Target, cell division protein ZapA from Euryarchaeota: MILTEFEKMVYDGLMKCENLEDCKTIVKESINMLNEFKDDENSKPYYLMTLSNLSTMLQMMSHSLSVEQFKEELNKVVEF

Starting antibody Fv, with heavy (HC) and light (LC) chains each numbered sequentially: VH: QITLKESGPTLVKPTQTLTLTCTVSGFSLTKYSVHWIRQPPGKALEWLGVIYQLGNEDYNAAFMSRLTITKDNSKNQVVLTMNNMDPVDTATYYCARGRVGFFAFDYWGQGTLVTVSS VL: DIQMTQSPSSLSASVGDRVTITCKASQDISSALAWYQQKPGKAPKLLIYDATKLQTGVPDRFSGSGYGTDFTFTISSLQPEDIATYFCQQGYSLPLTFGQGTKLEIK

The two are predicted to dock like this:
Amino acid sequence: MILTEFEKMVYDGLMKCENLEDCKTIVKESINMLNEFKDDENSKPYYLMTLSNLSTMLQMMSHSLSVEQFKEELNKVVEF
Amino acid sequence: QITLKESGPTLVKPTQTLTLTCTVSGFSLTKYSVHWIRQPPGKALEWLGVIYQLGNEDYNAAFMSRLTITKDNSKNQVVLTMNNMDPVDTATYYCARGRVGFFAFDYWGQGTLVTVSS
Amino acid sequence: DIQMTQSPSSLSASVGDRVTITCKASQDISSALAWYQQKPGKAPKLLIYDATKLQTGVPDRFSGSGYGTDFTFTISSLQPEDIATYFCQQGYSLPLTFGQGTKLEIK
């Protein structure tokens, strides 16, 4: 998964989390920020792709036993 | 109207700390990232770093030991601090707004020339 | 770090000419390339982002193409107000890096 600027911001925040609840909060706050651009035609394709990627991160958290496991799994799919 | 404006000292002595303030208008720092870029006279632009919407940062590794970028969302201000200035740091310093979804800069300040000299 | 190399370093053209500038990345950057116009004493202005997308308010005589390592910026019909330095910037990986610029003059 190649990260956009917005996703790089989220990824860096997630790497600093100490627990899964903080990670979930970051992703949910980021989705709220992203929703302010959902009707901007110039950003629409990137809004949809970014929302899909953030939703995947939430799903990965729900299947993780720890924040360390989540970070390890995320790093297997992220490209820089 | 979207604007960014750099302010701070134009002359700094070697070893001193540079502090530049970027004041933004027409957009929220909670919705857009702000980057710092400099241009030494007659040379290519150099990216220094970014402060993101969430308040976290990334820095160019070449400068990260000397750089801090902070912001105050309510004051519409982004602050660059660069320690241990050297004559080679003489450049025009710009702040610029990140284009949503891309590492690109859709609005730039006018820039401020900072000269580092004894 | 990803190096960005532009060609030519300078060029001179007449009003109405088609102008082409190239930018090469030292590694694959996908479509993560922007083009800027900078007039003397002024801040850069974004023209093209994501290799081909025209920034809002930019005339359609400006265009971009390319993917991977080789990118092209085109002015379809040069206007007097297009005198400037043009440069590319990769947005694929940090640190973000810029080409050295191409100075465009009207003869």

All structures and outcomes here were predicted rather than measured, and real binding may differ.

## Mutant 1: HC G98N, F103Q

With HC G98N and F103Q applied, predicted binding to the target was reduced. HC F103 had rested against target E5 and K8, while HC G98 had only grazed E5. The mutant could not be placed reliably on the target. Losing the aromatic ring or crowding the loop at the glycine may have been responsible, and the starting design remained the parent sequence.

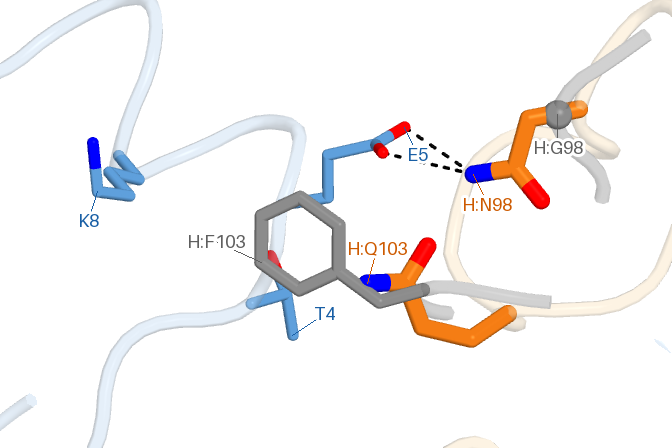
HC F103Q and G98N beside target T4, E5 and K8, with old side chains in gray, new ones in orange and target residues in blue. Each close-up shows one of several predicted models, with close polar atoms joined by dashes; some don't hold up in repeat predictions, and the text doesn't count them.

## Mutant 2: HC Y52L, V100I

HC Y52L with V100I was expected to weaken binding. In the parent sequence, HC Y52 lay against target E5 and M9, and HC V100 against target F37. Both replacements were hydrophobic, so shape may have mattered, but no dependable complex emerged to show which edit fitted poorly. Neither was kept.

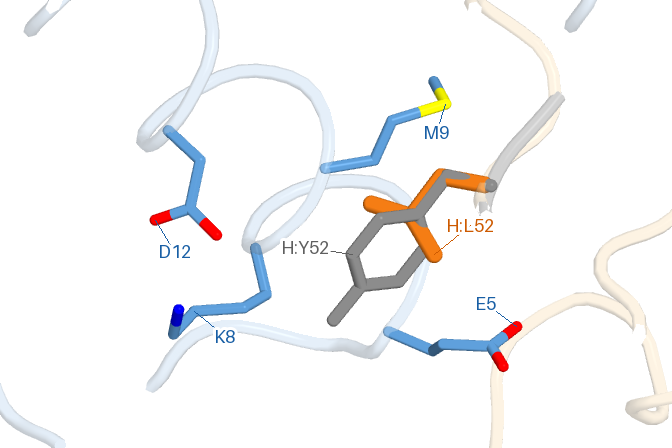
HC Y52L laid onto the parent's pose, with target E5, K8, M9 and D12.

## Mutant 3: HC D58W

HC D58W weakened predicted affinity for the target and was dropped. The aspartate had formed a salt bridge with target K8, although it also sat near the like charge of target D12. The mutant's binding position was uncertain. Tryptophan was plausibly too bulky and nonpolar for this charged patch.

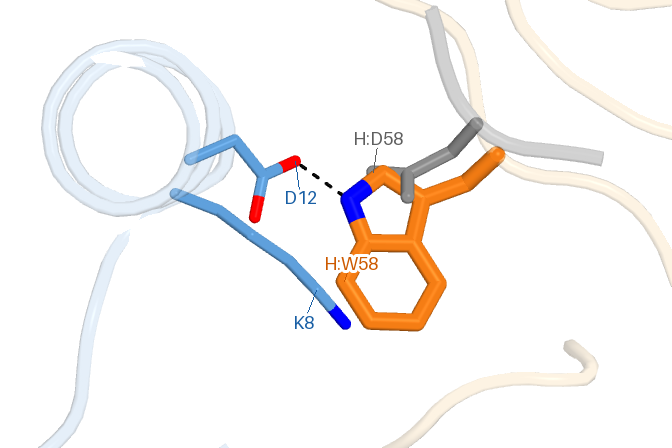
HC D58W with target K8 and D12.

## Mutant 4: HC K31F, LC L94V

With HC K31F and LC L94V, the binder's modelled hold on the target loosened. HC K31 had leaned on target E36 and formed a salt bridge with it, whereas LC L94 had scarcely reached target K8. Phenylalanine could not supply that charge pairing, which was a possible cause, though no reliable pose supported it. Both edits were discarded.

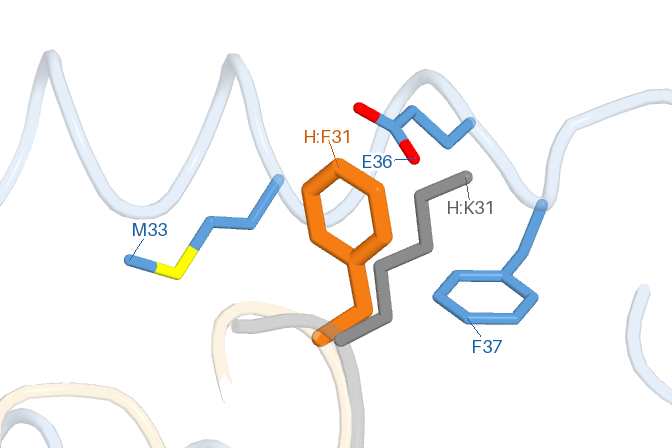
HC K31F laid onto the parent's pose, with target M33, E36 and F37.

## Mutant 5: HC L54F, D58Q and LC D50F, Y92I

Against the target, the form carrying HC L54F and D58Q with LC D50F and Y92I was predicted to perform worse than the parent sequence. HC L54 had nestled against target M9 and M33, and HC D58 had paired with target K8. LC D50 had hydrogen-bonded to target Y46, and LC Y92 had covered target I2. With such scattered changes and no trustworthy complex, no single edit could be blamed, and none was kept.

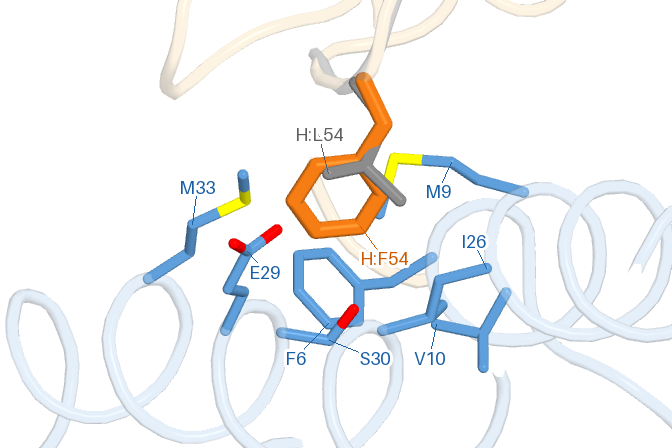
HC L54F laid onto the parent's pose, among target residues including F6, M9, I26 and M33.

## Mutant 6: HC G101F

With HC G101F applied, predicted binding was greatly enhanced. The glycine had only brushed target T4 and E5, but the new ring packed against target L34, F37, Y46, Y47 and T50. These largely hydrophobic helical residues apparently offered a pocket that glycine had no side chain to fill. Next door, HC V100 gained packing and a backbone-to-backbone hydrogen bond with target F6. This mutant became the parent sequence.

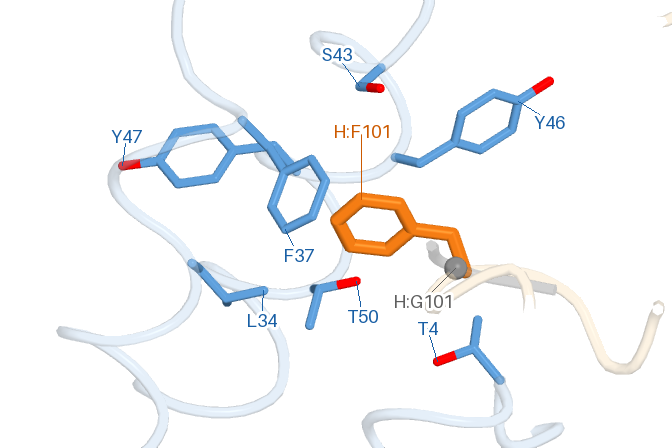
HC G101F with target residues including L34, F37, Y46, Y47 and T50.

## Mutant 7: HC Q53Y, L54M, F101S, F103R

Together, HC Q53Y, L54M, F101S and F103R were expected to weaken binding sharply. HC Q53 and L54 had both contacted target M9 and M33, HC F101 had occupied the hydrophobic pocket, and HC F103 had lain along target T4, E5 and K8. The mutant had no clear placement. Trading both rings for polar side chains was a likely cause, although the edits were not separated. The set was dropped.

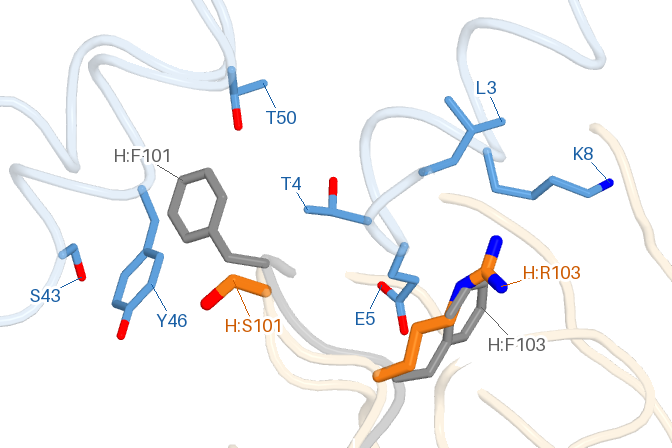
HC F101S and F103R laid onto the parent's pose, with target residues including T4, E5, K8, Y46 and T50.

## Mutant 8: HC S33R

HC S33R greatly weakened computed affinity and was not kept. The small serine had hydrogen-bonded to target E5. Arginine can pair with glutamate, yet no convincing complex formed in the prediction. Since HC H35, Y52 and F103 also surrounded target E5, there was probably too little room for so long a side chain.

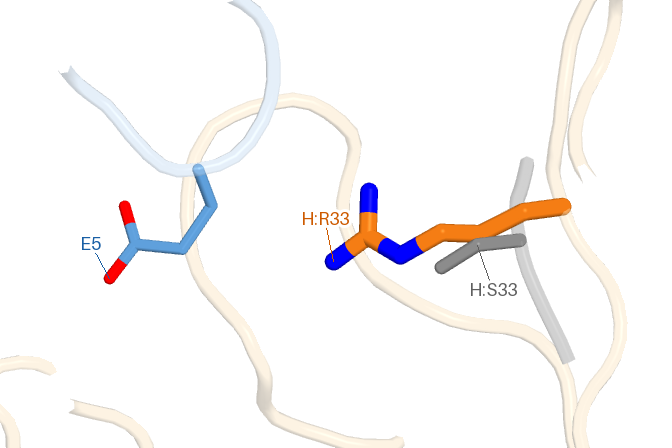
HC S33R with target E5.

## Mutant 9: HC V100Y

With HC V100Y, the binder's predicted hold loosened. Valine had packed against target F6 and F37. Tyrosine kept those contacts and reached target L34, while LC K53 gained a hydrogen bond to target Y46, but the backbone hydrogen bond to target F6 disappeared. The larger ring may have seated the loop less well despite its extra reach. The parent sequence stood.

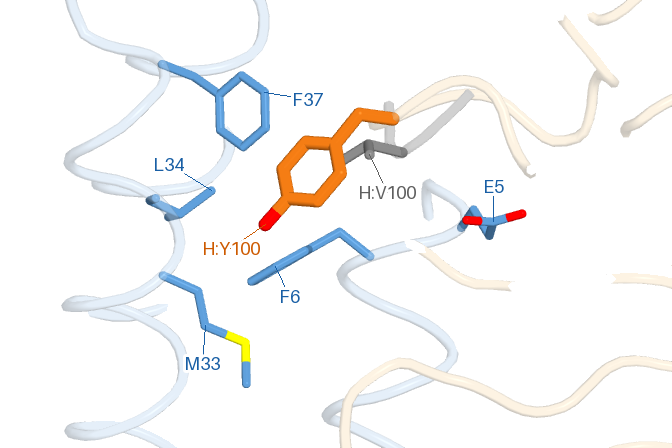
HC V100Y with target E5, F6, M33, L34 and F37.

## Mutant 10: HC F103L

Against the target, the HC F103L form was predicted to perform far worse than the parent sequence. Phenylalanine had lain along target T4, E5 and K8, whereas leucine met target M49 in a different binding pose. This lone edit suggested that hydrophobicity was not enough here, and that the flat ring helped set the binder's orientation. HC F103 was retained.

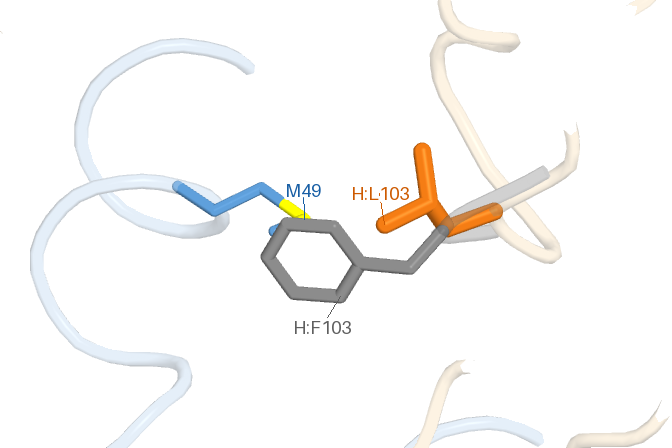
HC F103L with target M49, the parent binder laid onto the new pose.

## Mutant 11: HC V100R

With HC V100R applied, modelled binding was greatly reduced. Valine had sat against target F6 and F37 and bonded to the backbone of F6, while the arginine mutant could not be positioned with any certainty. A long, charged side chain presumably suited these aromatic neighbours even less than tyrosine had. The edit was discarded.

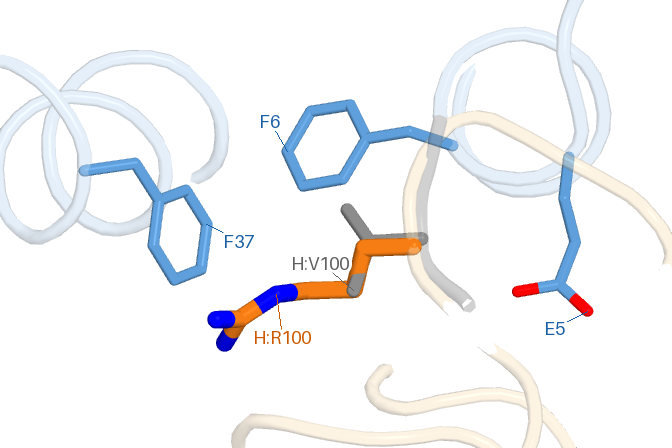
HC V100R with target E5, F6 and F37.

## Mutant 12: HC D58N, V100P

HC D58N with V100P was expected to improve binding. Asparagine gave up the salt bridge to target K8 and hydrogen-bonded to target D12, plausibly relieving repulsion between the acids. Proline stayed against target F37 but lacked valine's packing and backbone bond with target F6.

Elsewhere, HC K31 gained contact with target F37, HC F101 exchanged target T50 for S43, and HC F103 lost target T4. Charge relief, a stiffer loop or both could have explained the gain. Both edits entered the parent sequence.

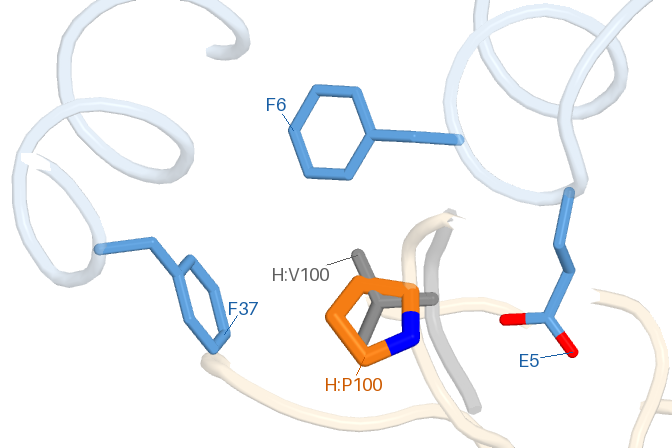
HC V100P with target E5, F6 and F37.

## Mutant 13: HC Q53P, R99E, F102H, A104V

The combination of HC Q53P, R99E, F102H and A104V improved predicted affinity. HC P53 kept glutamine's contact with target M9 but not M33, and HC H102 lay against target Y46 as phenylalanine had. HC position 99 still only skimmed target E5, and position 104 still made no lasting contact.

The edited residues' own contacts did not explain the gain. A change in loop shape may have, since HC P100 gained a backbone hydrogen bond with target E5 and HC F103 regained target T4. All four edits were carried forward.

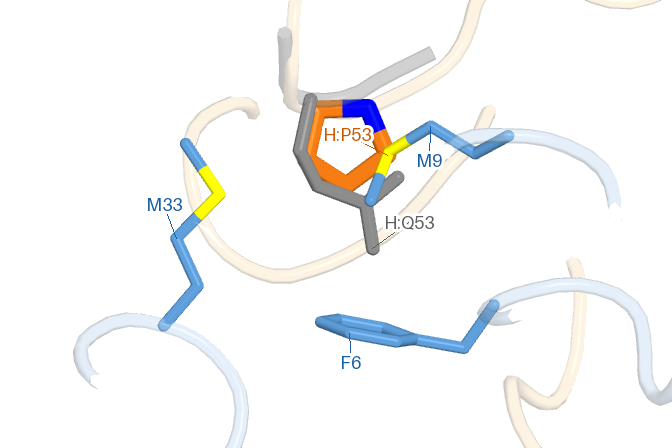
HC Q53P with target F6, M9 and M33.

## Mutant 14: LC S31T

With LC S31T, the binder's modelled hold was essentially unchanged. Neither serine nor threonine engaged the target consistently, so the added methyl group apparently had nothing to act on. The edit was not adopted.

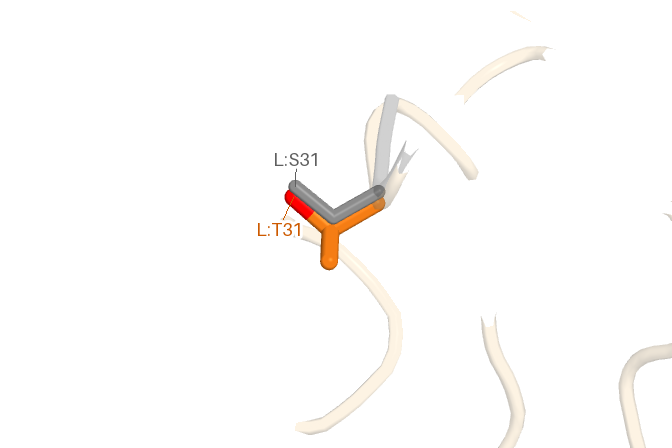
LC S31T, with no target residue near enough to be drawn.

## Mutant 15: HC D106G, LC K53I

Against the target, the form with HC D106G and LC K53I was predicted to perform on a par with the parent sequence. HC position 106 had no stable contact before or after. LC K53 had hydrogen-bonded to target Y46, which isoleucine only grazed. Meanwhile, HC Y52 traded its contact with target E5 for packing and a hydrogen bond with target D12, and LC S93 met target F80. Gains and losses may have cancelled, and neither edit was kept.

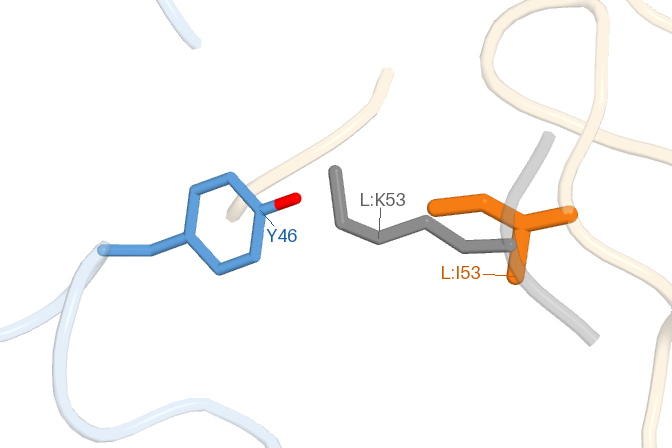
LC K53I with target Y46.

## Mutant 16: LC T52S

With LC T52S applied, predicted binding was maintained at about the same level. Neither residue made a persistent target contact, which probably explained why this conservative swap mattered little. The parent sequence was left as it was.

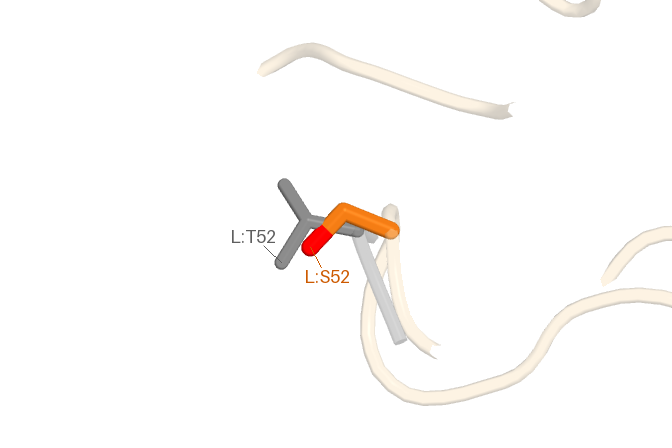
LC T52S, with no target residue within drawing range.

## Best design and what the predictions favored

The best design was mutant 13, predicted to bind far better than the start. It carried HC Q53P, D58N, R99E, V100P, G101F, F102H and A104V, with the LC unchanged, and its interface was modelled with confidence.

Final sequence: VH: QITLKESGPTLVKPTQTLTLTCTVSGFSLTKYSVHWIRQPPGKALEWLGVIYPLGNENYNAAFMSRLTITKDNSKNQVVLTMNNMDPVDTATYYCARGEPFHFVFDYWGQGTLVTVSS VL: DIQMTQSPSSLSASVGDRVTITCKASQDISSALAWYQQKPGKAPKLLIYDATKLQTGVPDRFSGSGYGTDFTFTISSLQPEDIATYFCQQGYSLPLTFGQGTKLEIK

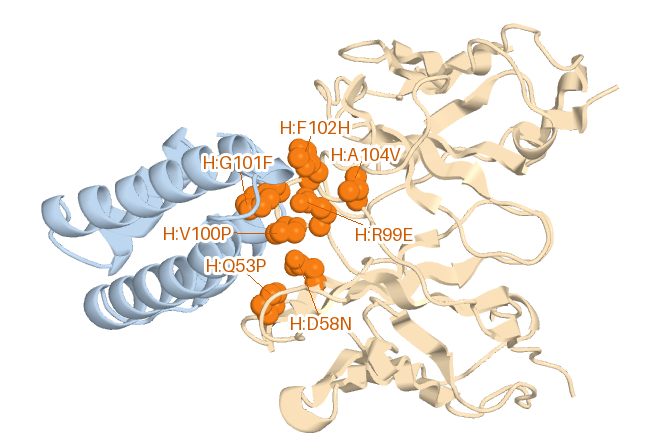
The whole final complex, with the target in pale blue, the binder in pale orange and side chains that differ from the start as orange spheres.

Above all, the predictions favored two phenylalanines in the third HC binding loop. HC F101 sat among target L34, F37, S43, Y46 and Y47, and was the only edit to give a gain on its own. HC F103 lay along target T4, E5 and K8, where even leucine was a poor substitute. HC position 100 suited a compact, nonpolar residue, valine or proline. In the final model, that proline packed against target F6 and F37 and made backbone hydrogen bonds with E5 and F6.

Around this core, the favored design met the target's acids with modest polar side chains: HC S33 and H35 bonded to target E5, and HC N58 to target D12. HC Y52, P53 and L54 covered target M9, with HC N56 bonding to its backbone, while HC K31 and Y32 covered the patch at target E36 and F37. HC H102 and LC K53 met target Y46, although the lysine's bond appeared dispensable, and LC Y92 rested on target I2.

The predictions disfavored arginine at HC 33 or 100, tyrosine at HC 100, tryptophan at HC 58 and every mutant that removed the ring at HC 101 or 103. Conservative LC edits at positions without steady target contact offered no predicted benefit.